User: The target is a DUF4926 domain-containing protein from Eubacteriales.

Target sequence: MYYKQVMLYAVRTPCGEDVIEGEFVGVRTKSGNEYYGILYDVGSEELKVVVVTDSDKEVSIKYSDIESLSPESKDF

Starting nanobody: QVQLQESGGGLVQAGGSLRLSCAASGSDLRLIYLGWYRQAPGKLRELVAAINTNGNIKYADSVKGRFTISRDNAKNTVYLQMNSLKAEDTAVYYCNAIKRDDSGADVYWGQGTQVTVSS

Co-folded model of the target and the binder:
């Protein structure tokens, strides 16, 4: 049996919740958009989401534009 | 780099079944997400089923109870078992993956496989 270290990337919300890349999330932006999809590519000033439905497959969202971000527990 | 190859699509009568496969290939495959999207003519691409790095599985409401996603990590392959197929399931089905490496995470899409459900 073989174990190995991996790095997990997460964004910490203002409420202290850690949301890990690959999790399903809902994001509401201060600019008035809502996104539902898969969190990925968490960076220092922005993160990306693969959107569940949209003409745009992926979006980048700056932290300064996030009104709320939370894990989504229900099915689509 | 990741290449995704879908297979298993085709023509099937309503009430029938199909099993889609998506084989991932490439170096250093660390896939934190695998899923299936579909797109019907004149509609937006939508998520059908997904499995993430934690093993959590989600389904679109329209397929829940009829479709089952599964993953074989040894083969880097994801499957979609589609039962009780309906005309509204007719679409091109795309495999989708997210790979994480030290410099970032990137999204990959397959070329798609057509599923056509006849009445």
């Amino acid at each position: 049996m073989y174990y190995k270290q991996v790095m997990l990337y997460a964004v910490r919300t203002p409420c202290g919740e850690d949301v890990i890349e690959g999790e399903f999330v809902g994001v509401r932006t201060k600019s008035g958009n809502e996104y539902y999809g898969i969190l990925y590519d968490v960076g220092s000033e922005e993160l990306k989401v693969v959107v569940v439905t949209d003409s745009d497959k992926e979006v980048s969202i700056k932290y300064s534009d996030i009104e709320s971000l939370s894990p989504e527990s229900k099915d689509f | 780099q990741v290449q995704l190859q879908e297979s298993g699509g085709g023509l099937v009568q309503a009430g029938g079944s199909l099993r889609l496969s998506c084989a991932a290939s490439g170096s250093d495959l660390r896939l934190i997400y695998l899923g299936w999207y579909r797109q019907a003519p004149g509609k937006l691409r939508e998520l059908v089923a997904a499995i993430n790095t934690n093993g959590n599985i989600k389904y679109a409401d329209s397929v829940k109870g009829r479709f089952t996603i599964s993953r074989d990590n040894a083969k880097n392959t994801v499957y979609l078992q589609m039962n009780s197929l309906k005309a509204e399931d007719t679409a091109v089905y795309y495999c989708n993956a997210i790979k994480r490496d030290d410099s970032g995470a990137d999204v990959y899409w397959g070329q798609g496989t057509q599923v056509t459900v006849s009445s």

All structures and binding outcomes here are computed predictions, not measurements.

Numbering each chain sequentially, how does the nanobody fare with leucine in place of Arg30 and aspartate in place of Gly55?

Model: This mutant is inferior by the score, so the starting design remains the template. In CDR1, Leu30 still touches target Val6 but cannot make arginine's hydrogen bond to the target's Met7 backbone. Binder position 55 has no stable contact either way, and binder Ala105 loses its backbone bond to target Asp41.

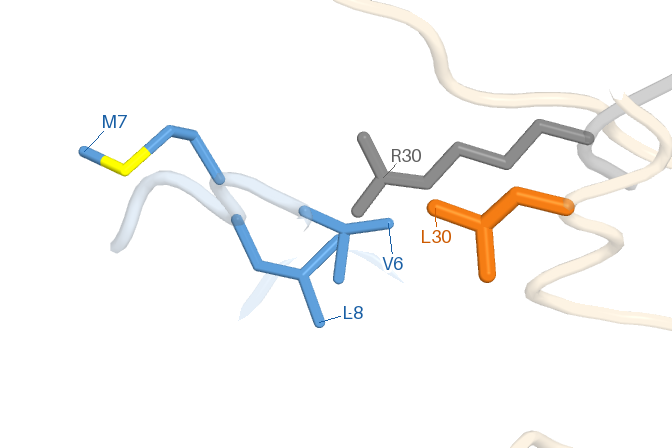
Leucine in place of Arg30, with the old side chain gray, the new one orange, and target Val6, Met7 and Leu8 blue. Dashes in these pictures mark polar contacts in a single prediction; the text counts only contacts that most of the models share.

User: What about methionine in place of Tyr33 and tyrosine in place of Asn54?

Model: The pair is predicted to be tolerated, ranking about level, and the template stays. Met33 keeps target Ile38 but loses Phe24, while Tyr54 trades a glancing contact with target Glu23 for Leu8 and Ile20. The hydrophobic gains and losses may cancel.

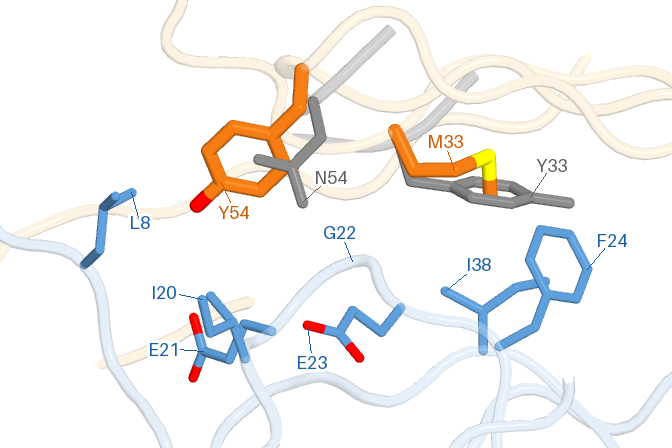
Met33 and Tyr54 with target Leu8, Ile20, Phe24 and Ile38.

User: And leucine in place of Asn52, with alanine in place of Thr53?

Model: This mutant is superior by the score and becomes the template. In CDR2, Leu52 gives up asparagine's hydrogen bond to the target's Gly22 backbone and lies against the ring of target Phe24. Ala53 bonds to Gly22 backbone to backbone, where threonine had no lasting contact, and binder Asn54 gains bonds to target Glu23. This closer fit seems to outweigh losses elsewhere, including binder Tyr33's contact with Phe24.

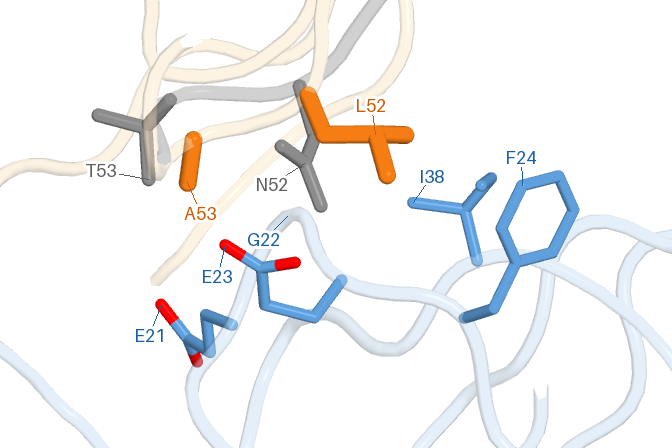
Leu52 and Ala53 with target Gly22, Glu23 and Phe24.

User: What do serine in place of Gly104 and asparagine in place of Ala105 do?

Model: They are predicted to be very damaging. In CDR3, Ser104 only grazes target Asp41, as glycine does. Asn105 keeps alanine's contacts and adds hydrogen bonds to target Glu21 and the Tyr40 backbone, so the contacts do not explain the drop.

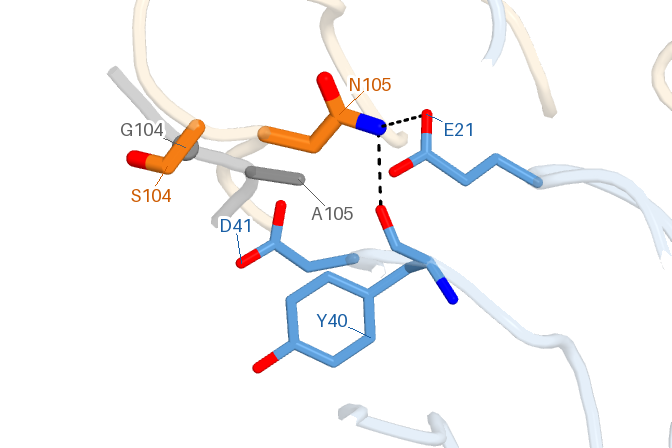
Ser104 and Asn105 with target Glu21, Tyr40 and Asp41.

User: How about valine in place of Lys58 and phenylalanine in place of Ala105?

Model: By the score this is far inferior, and the nanobody cannot be reliably placed. In the template, Lys58 lies against target Phe24 and Phe76 and bonds to Ser73, while Ala105 sits against target Tyr40 and Asp41. Valine may be too short, or phenylalanine too bulky.

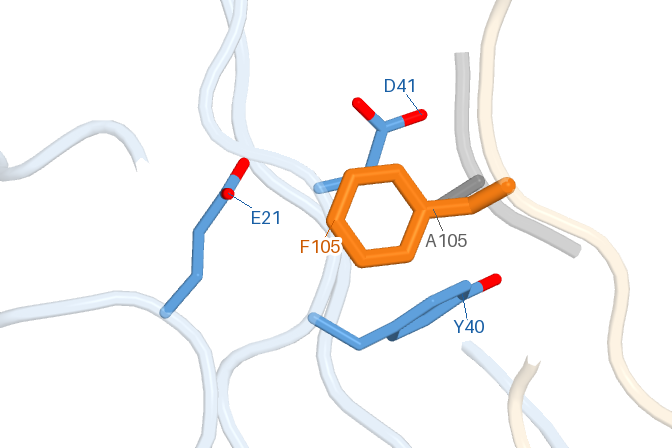
Phe105 with target Glu21, Tyr40 and Asp41.

User: Tyrosine in place of Arg100, with serine in place of Asp101?

Model: The combination is predicted to be very harmful, leaving the binding arrangement uncertain. Arg100 touches target Tyr9 and forms a salt bridge with Glu21, which neutral tyrosine cannot do. Since Asp101 only brushes Tyr9, losing the arginine is the likelier cause.

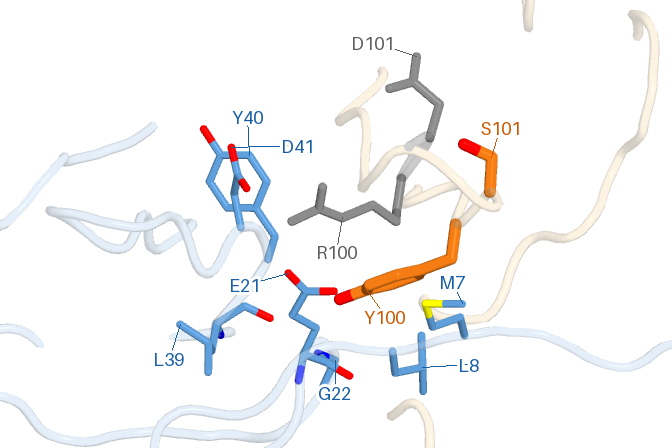
Tyr100 and Ser101 with target Met7, Glu21 and Asp41.

User: What happens with phenylalanine in place of Leu52 and lysine in place of Arg100?

Model: The mutant is far inferior by the score, with no dependable model of the complex. A ring may not fit where Leu52 meets target Phe24, or lysine, although positive, may replace arginine poorly beside target Tyr9 and Glu21.

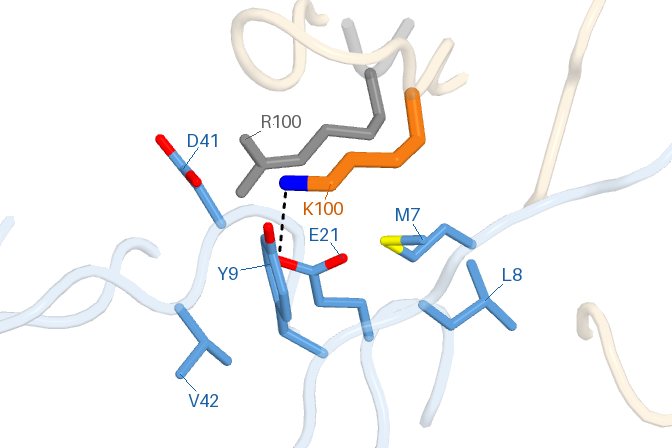
Lys100 with target Tyr9, Glu21 and Asp41.

User: And leucine in place of Tyr33, glutamate in place of Asp101 and leucine in place of Ala105?

Model: Together they are predicted to be highly damaging, and the new contacts are too uncertain to read. The substitutions may disturb Tyr33's packing against target Ile38 or crowd Ala105's backbone bond to target Asp41. Asp101 has little contact to lose.

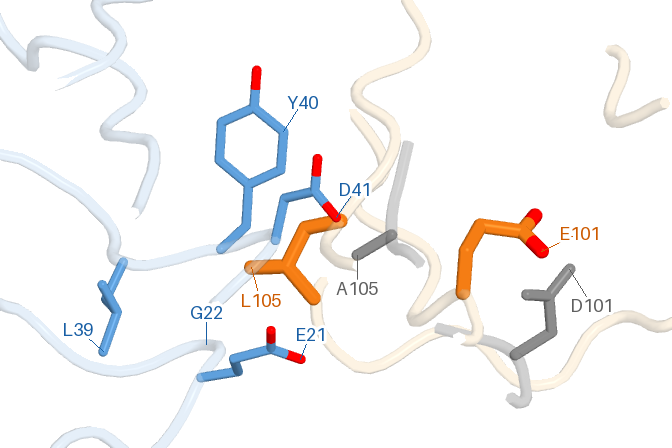
Glu101 and Leu105 overlaid on the template's pose, with target Glu21, Tyr40 and Asp41.

User: What about leucine in place of Arg30 and isoleucine in place of Val107?

Model: This pair is predicted to be advantageous and enters the template. Arg30 has no stable contact by now, so leucine, which skims target Lys4 and Val6, no longer costs a hydrogen bond. Ile107 keeps target Tyr40 and Val50, though not Glu58, and its extra carbon may suit that hydrophobic strand surface. Binder Arg100 also gains a salt bridge with target Asp41. Neither substitution can be credited alone.

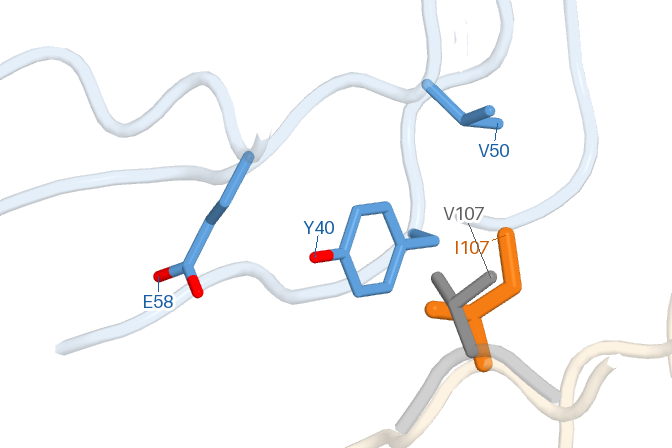
Ile107 with target Tyr40, Val50 and Glu58.

User: How do lysine in place of Arg100 and valine in place of Ile107 fare?

Model: They are far inferior by the score. Lys100 keeps the salt bridge to target Glu21, loses the one to Asp41, and shifts from Tyr9 to Leu8. Val107 keeps isoleucine's contacts and regains target Glu58, which suggests lysine is the larger problem.

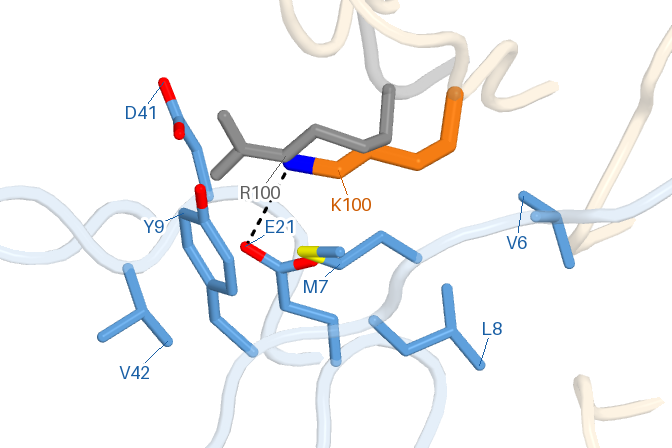
Lys100 with target Leu8, Tyr9, Glu21 and Asp41.

User: Valine in place of Leu30, serine in place of Asn54 and serine in place of Asp102?

Model: These are predicted to be helpful, and the mutant becomes the template. Val30 settles against target Lys4 and Val6, which leucine only skims. Ser54 preserves the hydrogen bonds to target Glu23. Ser102 rests on target Met7, where aspartate only brushes Tyr9, and binder Arg100 also reaches Met7 while losing its bridge to target Asp41. Smaller side chains may jointly let the loops sit closer.

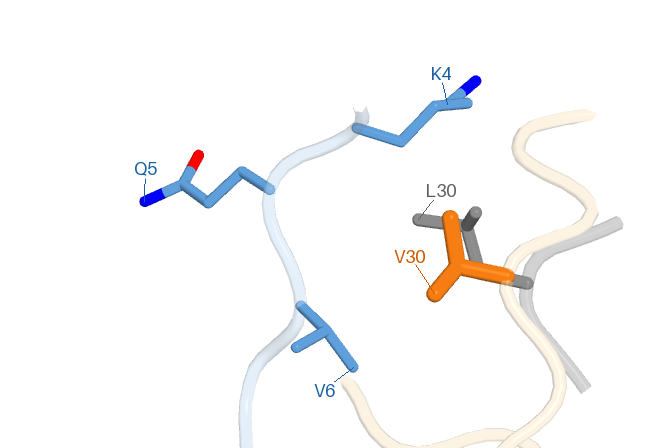
Val30 with target Lys4, Gln5 and Val6.

User: What about lysine in place of Arg100 and aspartate in place of Ser102?

Model: That is predicted to be very harmful. Lys100 retains only the salt bridge to target Glu21, losing Met7, Tyr9 and a hydrogen bond to the Val42 backbone. Asp102 also lets go of Met7. Arginine's broad, flat tip apparently offers more than charge.

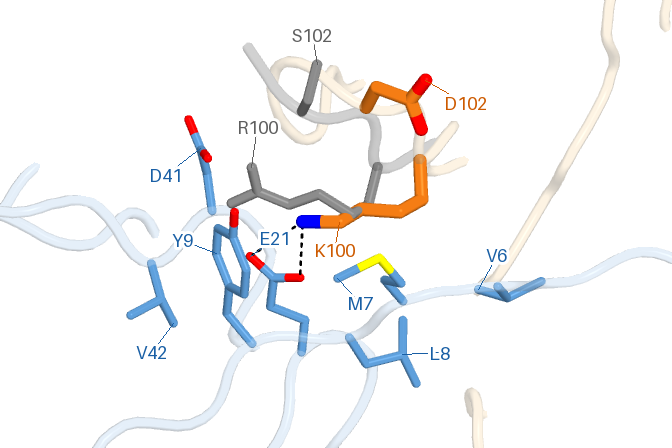
Lys100 and Asp102 with target Met7, Tyr9, Glu21 and Val42.

User: And leucine in place of Ala53, with threonine in place of Ser102?

Model: By the score, the mutant is far inferior. Leu53 reaches target Leu8 but forfeits alanine's backbone bonds to target Gly22 and Glu23, perhaps because its bulk pushes CDR2 off that strand. Thr102 loses target Met7 and only grazes Tyr9.

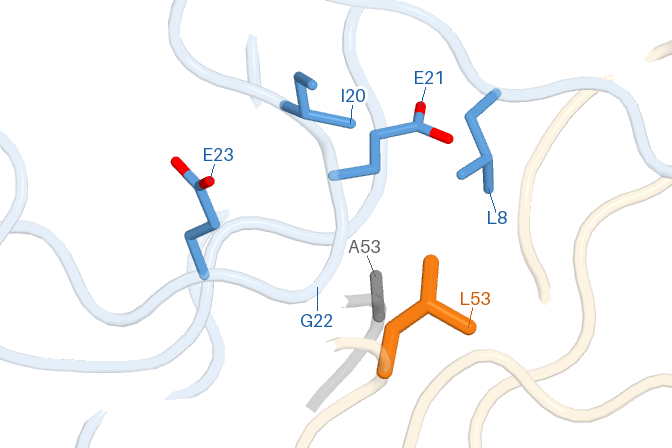
Leu53 with target Leu8, Gly22 and Glu23.

User: What follows from asparagine in place of Ile32, phenylalanine in place of Ile98 and aspartate in place of Ala105?

Model: The set is predicted to be severely damaging. Asn32 exchanges packing against target Glu21 for faint contacts, while Phe98 keeps target Tyr40 and adds Glu21 and Gly22. Asp105 brings a negative charge near target Glu21 and Asp41, so repulsion plausibly contributes.

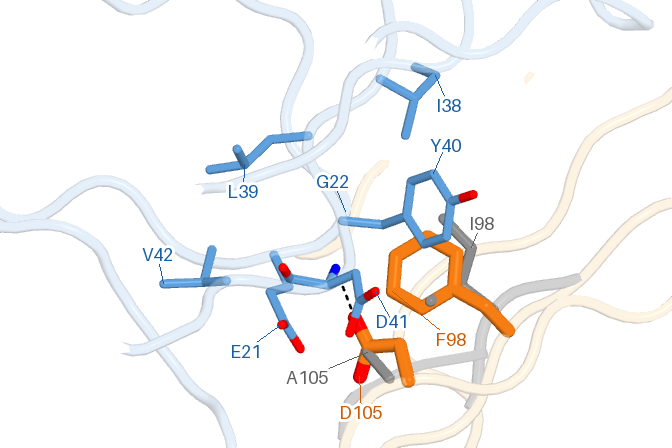
Phe98 and Asp105 with target Glu21, Gly22, Tyr40 and Asp41.

User: Arginine in place of Ser54, with proline in place of Asp101?

Model: This mutant is far inferior by the score. Arg54 lies against target Ile20 and Glu23 and keeps the backbone bond to Glu23, but lacks serine's side-chain bond. Pro101 loses a faint touch on target Met7 and may reshape CDR3, since binder Arg100 leaves target Met7 and Val42 while gaining a bridge to Asp41.

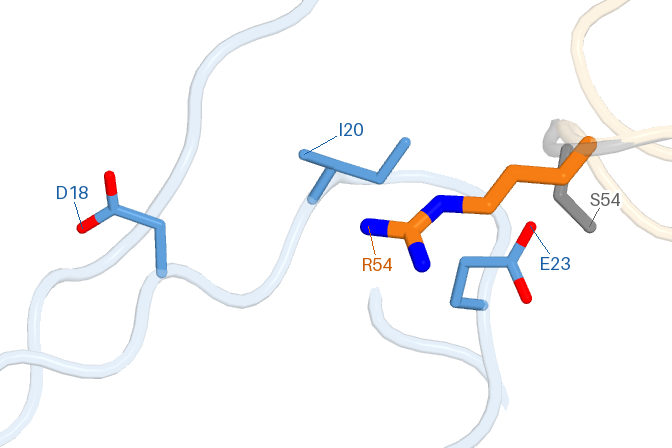
Arg54 with target Asp18, Ile20 and Glu23.

User: How about tryptophan in place of Tyr33 and lysine in place of Ala105?

Model: They are predicted to be very harmful, and no trustworthy arrangement emerges. Tyr33 fits against target Gly22 and Ile38, and Ala105 against target Asp41. Both replacements are larger, so crowding may outweigh any attraction between lysine and that aspartate.

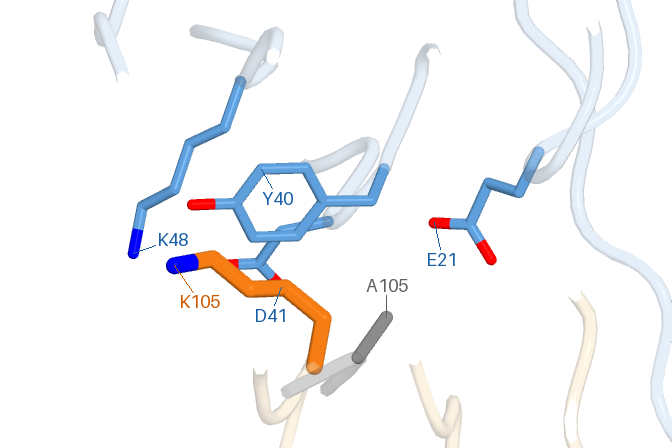
Lys105 overlaid on the template's pose, with target Glu21, Tyr40 and Asp41.

User: What do isoleucine in place of Ala53 and lysine in place of Arg100 do?

Model: The result is far inferior by the score. Ile53 touches target Leu8 and Gly22 but loses the backbone bonds to Gly22 and Glu23. Of arginine's contacts, Lys100 keeps only the bridge to target Glu21. Either loss could account for the drop.

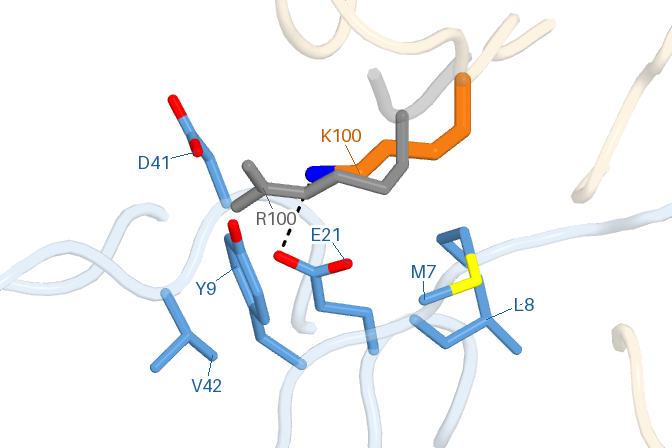
Lys100 with target Met7, Tyr9, Glu21 and Val42.

User: And tryptophan in place of Leu52, glutamine in place of Gly104 and tryptophan in place of Ala105?

Model: These are predicted to be highly damaging, with the nanobody's position unresolved. In the template, Leu52 rests on target Glu23 and Phe24, while Gly104 grazes target Asp41 and Ala105 bonds to it. There is probably too little room for so much added bulk.

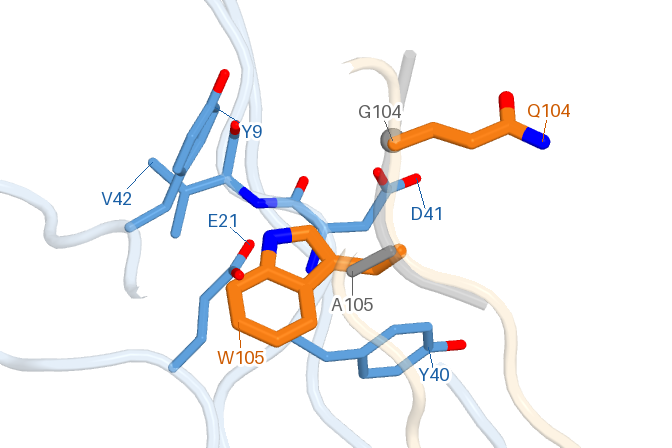
Gln104 and Trp105 overlaid on the template's pose, with target Glu21, Tyr40 and Asp41.

User: Which design is best overall?

Model: The template carrying Val30, Leu52, Ala53, Ser54, Ser102 and Ile107 is best. It is far superior to the start by the score, and its interface is predicted with confidence.

Its sequence is: QVQLQESGGGLVQAGGSLRLSCAASGSDLVLIYLGWYRQAPGKLRELVAAILASGNIKYADSVKGRFTISRDNAKNTVYLQMNSLKAEDTAVYYCNAIKRDSSGADIYWGQGTQVTVSS

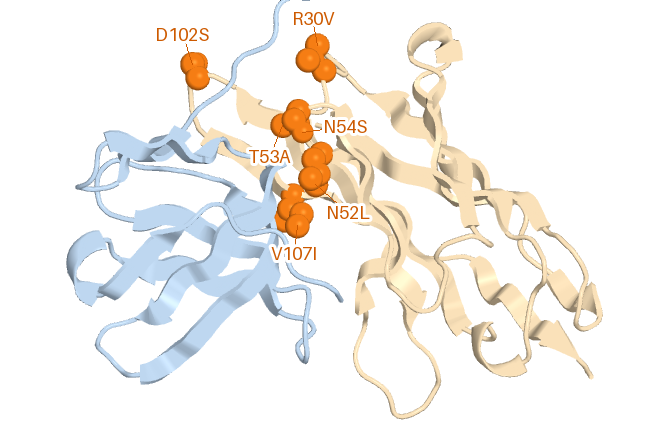
The final complex, with the target pale blue, the binder pale orange, and side chains that differ from the start as orange spheres.

User: What does this target want from a binder?

Model: The predictions favor a compact CDR2 against the target strand from Gly22 to Phe24: leucine at 52 for packing, alanine at 53 to allow backbone bonding, and a small hydrogen-bonding residue at 54. In CDR3 they favor arginine at 100, spanning target Met7, Tyr9, Glu21 and Val42, with serine at 102, alanine at 105 beside target Asp41, and isoleucine at 107 on target Tyr40 and Val50. Binder Val30, Ile32 and Tyr33 supply CDR1 packing, while binder Leu47 and Lys58 cover target Phe24 and Phe76.

Because the substitutions come in groups, each preference is an inference. The predictions most consistently disfavor mutants with aromatic rings at binder position 52, bulky side chains at 53, larger residues at 105, or a replacement for Arg100, even lysine.